Side-chain replacements in a minibinder against AF_2433

The target is the putative RNase AF_2433 from Archaeoglobus fulgidus.

Target sequence: MRRERYLEKIEYIVEALSEIPERVKTPIEVSGVFYNLLTSIESAMDISAMLVKDLGGRVEDDYSNVEMLKELGIIDEELAEGLKKCNGLRNWLVHRYNRVDKELVLSSVEEVKALLLKFIQRVEDVLEKIEP

Starting binder sequence: SEEEAEEILRALIRKAEAAGPYVMLDALYDVFQEIERLEDAGREELAEALARAFRRYVRRRRQ

Backbone model:
């Protein structure tokens, strides 16, 4: 039951990232990439909270949950800092949508994808150890 | 001023380049935070100038 919920979140991220086109040509495609990045980051933060809880930590805000995973040895400092910056980008976009140039966000797409895929691999590794 | 905004941007970009392999994400994060800080301090014109400077940087880098 619990493992299945992790897998649902992971599959969402993988699908959302795979739907990002190689070239972004139209305003509709820009909006689609923006949405997929935002929801992928949100799903990664949900996974972080779920892991903190399952590992006996105190679930707090998304930044604190990511920091806790680093303190627990689940993710290294580079990945933790990257995920915190992804979360900062998501929060900025949610609260200041009309003031953010979406094309500026697109400049970080490949870095965000790399961070999220690395995070997913760490999560899968941890789940294997918990439920061999 | 635009010149002041360019100086701020250069400092933020150098910081992002020193921080690691995710330069654009780091730069986005730091620039957005600086824009918010400038707006909260009532320096909206400088915040807009910083946004313009950053947009020029992103465009040049993607080319």
């Amino acid at each position: 039951m619990r493992r299945e919920r992790y897998l649902e979140k992971i599959e969402y991220i993988v699908e959302a990232l795979s739907e990002i086109p190689e070239r972004v040509k139209t305003p509709i495609e820009v909006s689609g990439v923006f949405y997929n990045l935002l929801t992928s980051i949100e799903s990664a933060m949900d996974i972080s909270a779920m892991l903190v809880k399952d590992l006996g930590g105190r679930v707090e805000d998304d930044y604190s949950n990511v920091e806790m995973l680093k303190e627990l040895g689940i993710i290294d400092e580079e990945l933790a800092e990257g995920l915190k910056k992804c979360n900062g980008l998501r929060n900025w976009l949610v609260h200041r949508y009309n003031r953010v140039d979406k094309e500026l966000v697109l400049s970080s797409v490949e870095e965000v994808k790399a961070l999220l895929l690395k995070f997913i691999q760490r999560v899968e590794d941890v789940l294997e150890k918990i439920e061999p | 001023s635009e010149e002041e905004a360019e100086e701020i941007l250069r400092a933020l970009i150098r910081k992002a380049e020193a921080a690691g392999p995710y330069v654009m994400l780091d730069a986005l994060y730091d620039v957005f935070q600086e824009i918010e800080r400038l707006e909260d301090a009532g320096r909206e014109e400088l915040a807009e100038a910083l946004a313009r400077a950053f947009r020029r940087y992103v465009r040049r880098r993607r080319q």

Every structure and outcome here comes from computational prediction, and none from measurement.

1. What does F32E, in the binder's second helix, do to the starting design? It is predicted to destabilize the complex, so the starting design remains the current lead. Binder F32 rests against target L89, W92 and V100, whereas the E32 variant cannot be placed on the target with any confidence. The likely reason is that this nonpolar patch suits an aromatic ring and offers little to repay the cost of stripping water from a carboxylate.

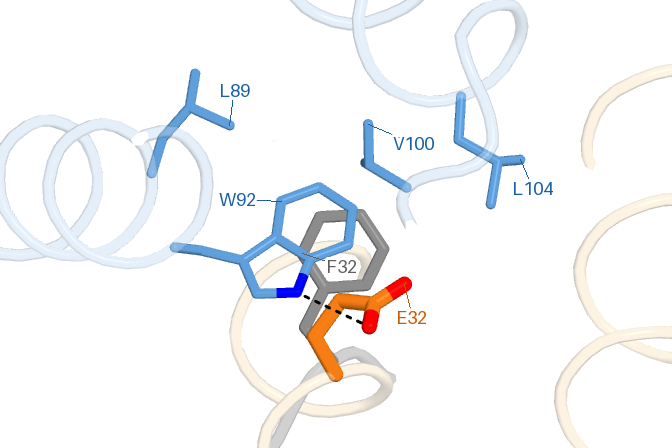
Binder replacement F32E beside target L89, W92, V100 and L104, with the old side chain in gray, the new one in orange and target residues in blue. The close-ups each come from a single predicted structure, whose polar contacts are dashed; the text follows the consensus of the predictions, so the two can differ.

2. How do V23P, Q33D, I35R and D40R, all in helix 2, fare together? Computed binding goes up, and this variant becomes the current lead. Binder V23 forms a backbone hydrogen bond to target E111, while P23, which lacks an amide hydrogen, only grazes it. Binder R35 just reaches target L104, and positions 33 and 40 have no lasting contact before or after. Elsewhere, binder Y22 leaves target E111 for G82, K85 and the backbone of E78, while binder L25 and F32 lose some packing. These mixed changes do not explain the gain or single out a replacement.

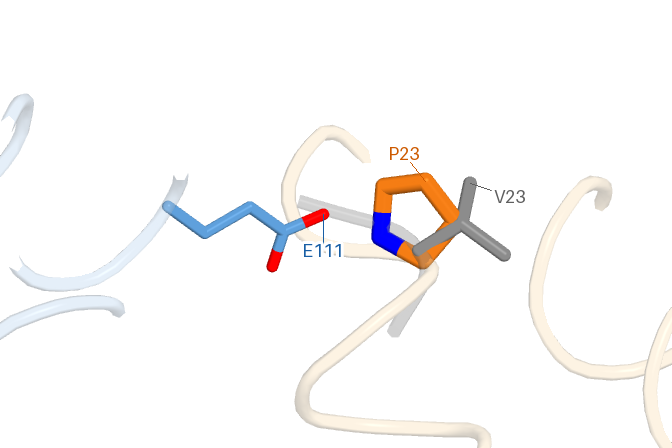
Binder replacement V23P beside target E111.

3. What follows from pairing M24H in helix 2 with R62W in helix 3? The pair lowers computed binding and is not kept. Like M24, binder H24 lies against target S107 and E111, but it exchanges a hydrogen bond with S108 for one to the S107 backbone. Binder R62 bonds to the backbone of target E22, whereas W62 settles against target V24, L106 and V109. Binder F54 and R55 also lose their packing against target S107 and E103, respectively. Position 24 may prefer a nonpolar side chain, or the bulky indole may shift helix 3.

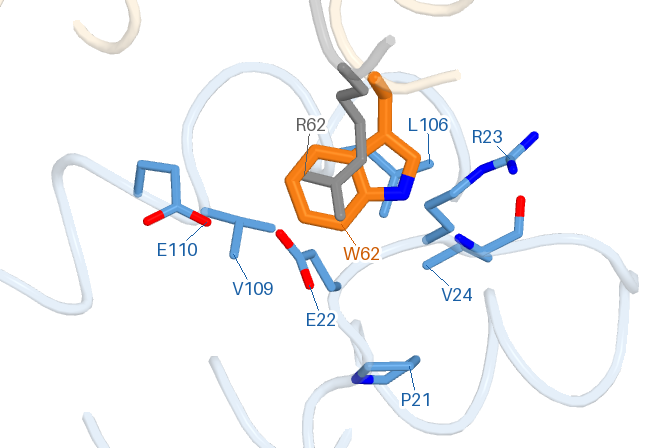
Binder replacement R62W with target P21, E22, R23, V24, L106, V109 and E110.

4. What happens when M24I, D26V and Y29V in helix 2 are combined with Y57W in helix 3? They are predicted to stabilize the complex greatly, and all four pass into the current lead. Binder I24 keeps the backbone hydrogen bond to target E111 and packs against S107, S108 and E111. Binder V26 gives up the aspartate's salt bridge to target K85 and leans against that lysine instead. Binder V29 loses the tyrosine's hydrogen bonds to the target backbone yet still covers K85, G88 and L89. Position 57 has no consistent target contact in either form. Compact nonpolar side chains plausibly fit well against the lysine's hydrocarbon stem and the shallow surface at glycine, though the credit belongs to the whole set.

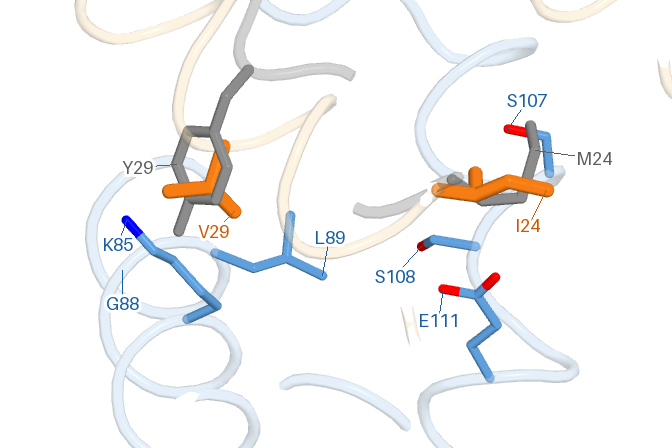
Binder replacements Y29V and M24I with target K85, G88, L89, S107, S108 and E111.

5. How does the complex respond to I24N, D30Y, F32V and E39Y along helix 2? Computed binding falls steeply, and the current lead stands. In the lead, binder I24 contacts target S107, S108 and E111, binder F32 covers target W92, V100 and V105, and binder D30 and E39 form salt bridges with target K85 and R99, respectively. The variant has no reliable modelled placement, so its contacts cannot be compared. Removing both charges while reducing nonpolar surface probably takes away too much at once.

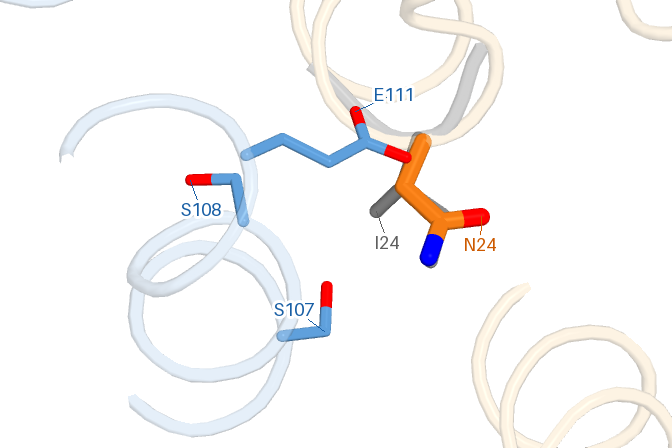
Binder replacement I24N with target S107, S108 and E111.

6. What is the effect of R62Q alone, near the end of helix 3? It is predicted to stabilize the complex slightly and is carried forward. Binder R62 only brushes target E103, and Q62 makes similarly faint contact with target S107. A shorter, neutral polar side chain may sit more easily at this edge of the interface, but such light contacts offer little explanation.

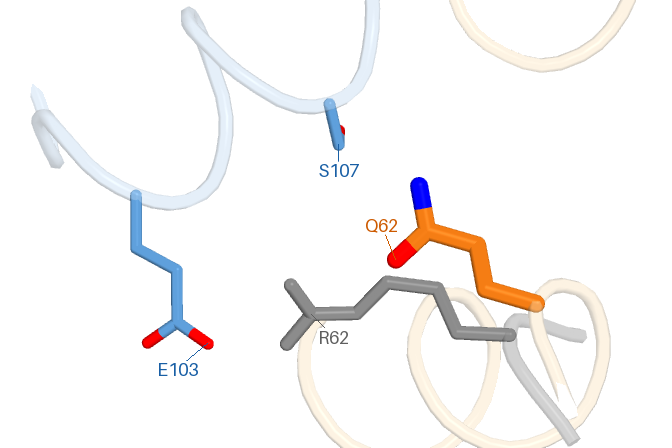
Binder replacement R62Q with target E103 and S107.

7. Where does computed binding go with P23V in helix 2 and R59P in helix 3? It stays about level, and the current lead is retained. Binder V23 restores the backbone hydrogen bond to target E111 that proline cannot donate. P59, however, gives up the arginine's salt bridge to target E103, and neighbouring binder V58 comes away from target L104. A gain and a loss may cancel, or neither replacement may matter much.

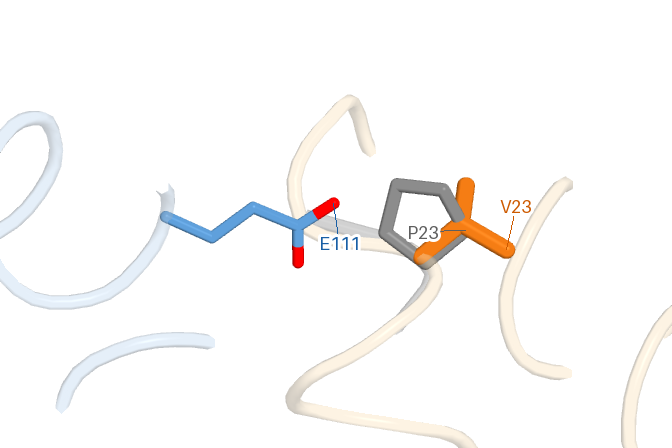
Binder replacement P23V beside target E111.

8. What comes of K15R and E17K in helix 1, V26T in helix 2 and E44P in helix 3? Together they are predicted to destabilize the complex, and none is kept. Only position 26 is in steady contact with the target, where threonine lies against K85 as valine does. Binder Y22 loses target A114, and binder R35 comes close to the similarly charged target R99, although binder L25 gains some packing. A hydroxyl in place of a methyl may suit the lysine's stem less well, but the other replacements could also act through the binder's fold or overall charge.

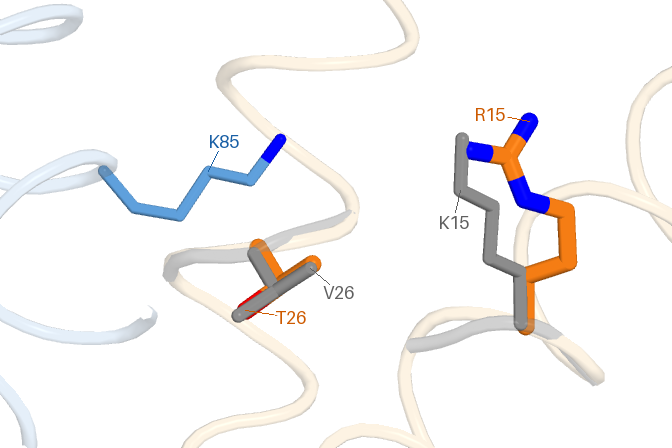
Binder replacements V26T and K15R, shown with target K85.

9. How does a variant with L25M, L28V, F32Y and D33W in helix 2 compare with the current lead? Its computed binding is far lower, so it is set aside. Binder M25 keeps the backbone bond to target E111 and the contact with V112, but trades K85 and L89 for G82, C86, S108 and L115. Binder V28 loses target V105 and picks up W92. Binder Y32 stays on target W92 while leaving V100 and V105 for R96. Binder W33 loses the aspartate's hydrogen bond to target W92 and finds no steady partner. The centre of the interface seems to need particular shapes as well as hydrophobicity, though no single replacement can be blamed.

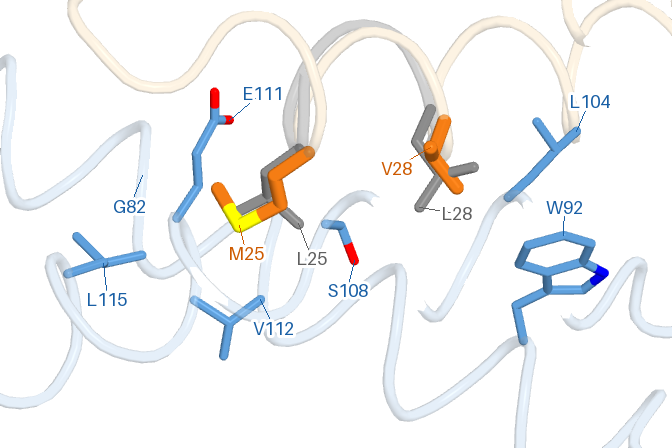
Binder replacements L25M and L28V with target G82, W92, L104, S108, E111, V112 and L115.

10. What results from P21H and Y22M in the loop before helix 2, together with F32Y in helix 2 and F54M in helix 3? A large destabilization is predicted, leaving the current lead in place. Binder H21 adds a hydrogen bond to target E78, and binder M22 keeps target E111 and L115 while exchanging A114 for E81 and G82. Binder Y32 bonds to the backbone of target D101 but loses V105. Binder M54 still meets target L104, yet adjacent R55 loses both its packing there and its salt bridge to target D101. The new hydrogen bonds apparently fail to offset the losses. F32Y also occurs in the previous variant, which makes it suspect, but it is never tested alone.

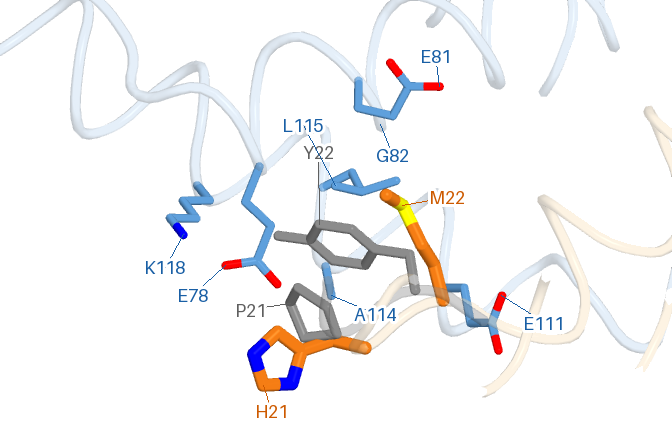
Binder replacements Y22M and P21H with target E78, E81, G82, E111, A114, L115 and K118.

11. What do E36V and E39W in helix 2 do alongside F54K and R59Y in helix 3? They send computed binding sharply down and are discarded. In the current lead, binder E36, E39 and R59 form salt bridges with target R96, R99 and E103, respectively, while binder F54 rests on target L104. The variant yields no trustworthy bound arrangement. Losing those charge pairs and putting a lysine against a leucine could each contribute.

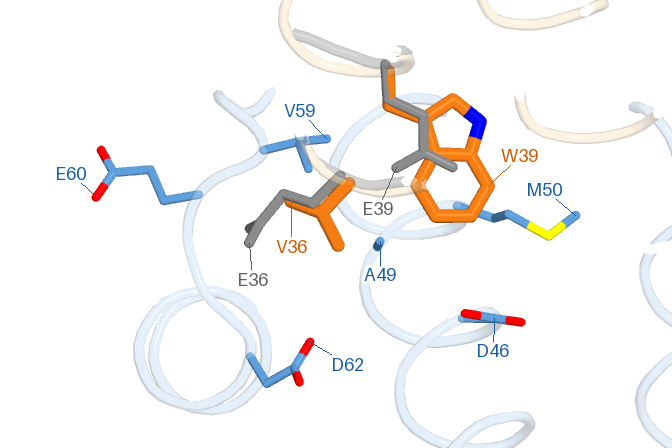
Binder replacements E39W and E36V, with the previous binder overlaid on the variant's pose and target D46, A49, M50, V59, E60 and D62 drawn.

12. What does D33E, which lengthens a helix 2 side chain by one methylene group, do by itself? Computed binding goes down, so D33 stays. The aspartate accepts a hydrogen bond from target W92, whereas glutamate merely skims W92 and K85. Next door, binder F32 loses its contacts with target V100 and V105. Since the charge is unchanged, reach is the likely cause: the shorter side chain appears to place its carboxylate at the indole without disturbing nearby packing.

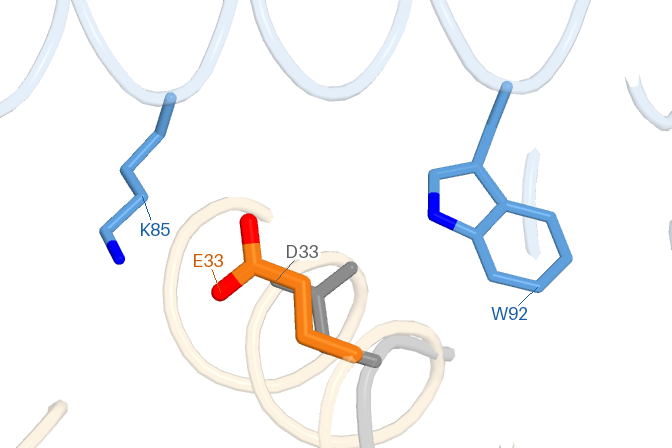
Binder replacement D33E with target K85 and W92.

13. How do G20H in the loop and D30E in helix 2 affect the complex? They are predicted to destabilize it severely, and the current lead is unchanged. Binder G20 hardly reaches target E78, while H20 lies against target E81. Binder E30 preserves the aspartate's salt bridge to target K85, but binder V29 loses target G88 and binder Y22 loses target A114. These modest shifts do not readily explain so large a drop. The loop may need a backbone shape that glycine adopts easily, or the longer acid may displace helix 2.

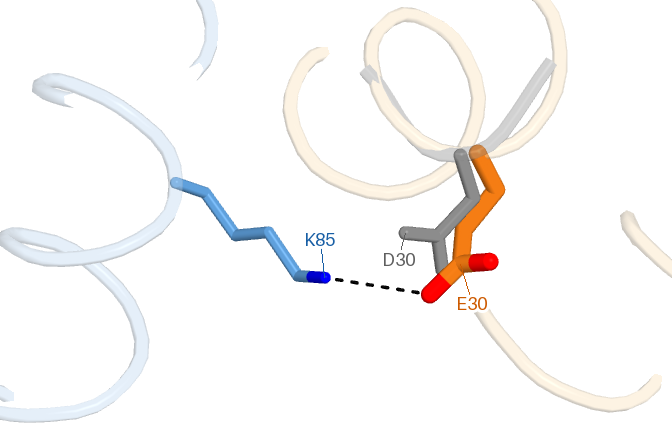
Binder replacement D30E beside target K85.

14. What is the outcome of A51I and R61Y, both in helix 3? Computed binding rises, and both join the current lead. Binder A51 has no regular target contact, whereas I51 lightly touches target D101 and L104. Position 61 has no steady partner either way. Binder F32 gains contact with target D101, and binder R35 bonds to the backbone of target R99, although this brings two positive charges close. Isoleucine may fill space at the edge of the nonpolar patch, but its effect cannot be separated from that of R61Y.

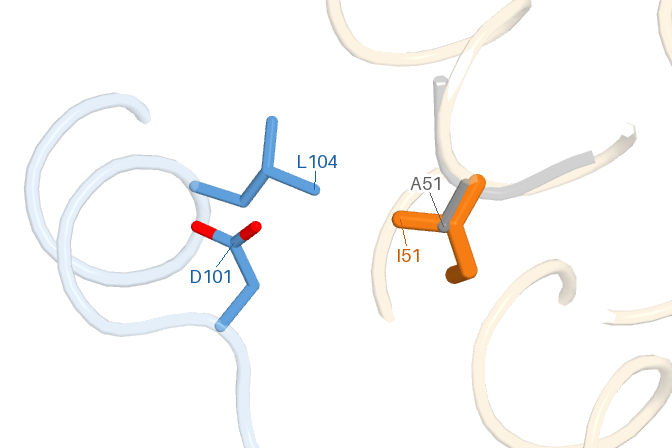
Binder replacement A51I with target D101 and L104.

Variant 14 is the best design overall, with a confidently modelled interface and computed binding far above that of the start. It carries V23P, M24I, D26V, Y29V, Q33D, I35R, D40R, A51I, Y57W, R61Y and R62Q.

Final binder sequence: SEEEAEEILRALIRKAEAAGPYPILVALVDVFDERERLERAGREELAEALIRAFRRWVRRYQQ

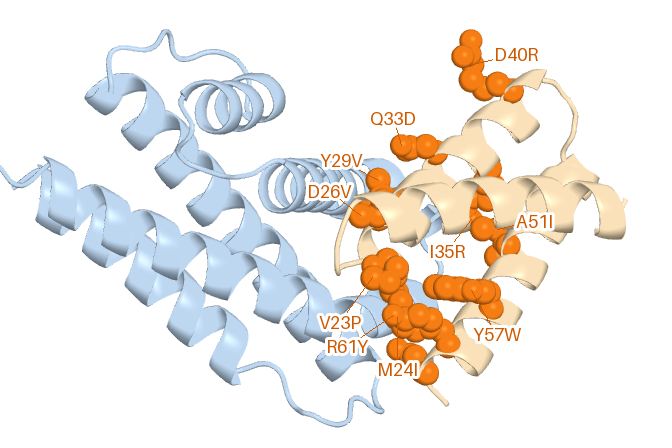
The whole final complex, with the target in pale blue, the binder in pale orange and side chains that differ from the start as orange spheres.

The predictions favor a binder whose second helix presents a closely fitted nonpolar face. Binder F32 covers target W92, V100 and V105, with leucines at binder positions 25 and 28 continuing that surface. Compact branched side chains at 24, 26 and 29 accompany the largest gain, and the backbone at 24 and 25 hydrogen-bonds to target E111. On the flanks, binder Y22 meets target E111, A114 and L115, while binder F54 and V58 cover target L104.

Around this core, the favored design pairs binder D30, E36 and E39 with target K85, R96 and R99, and binder R55 with target D101. A short acid at binder position 33 serves target W92.

The clearest things to avoid, each predicted to weaken binding by itself, are glutamate at binder position 32 and glutamate in place of D33. Combined replacements argue more tentatively against polar side chains at 24 and 26, tyrosine or valine at 32, replacing G20 or F54, and removing the acids that face the target's basic residues.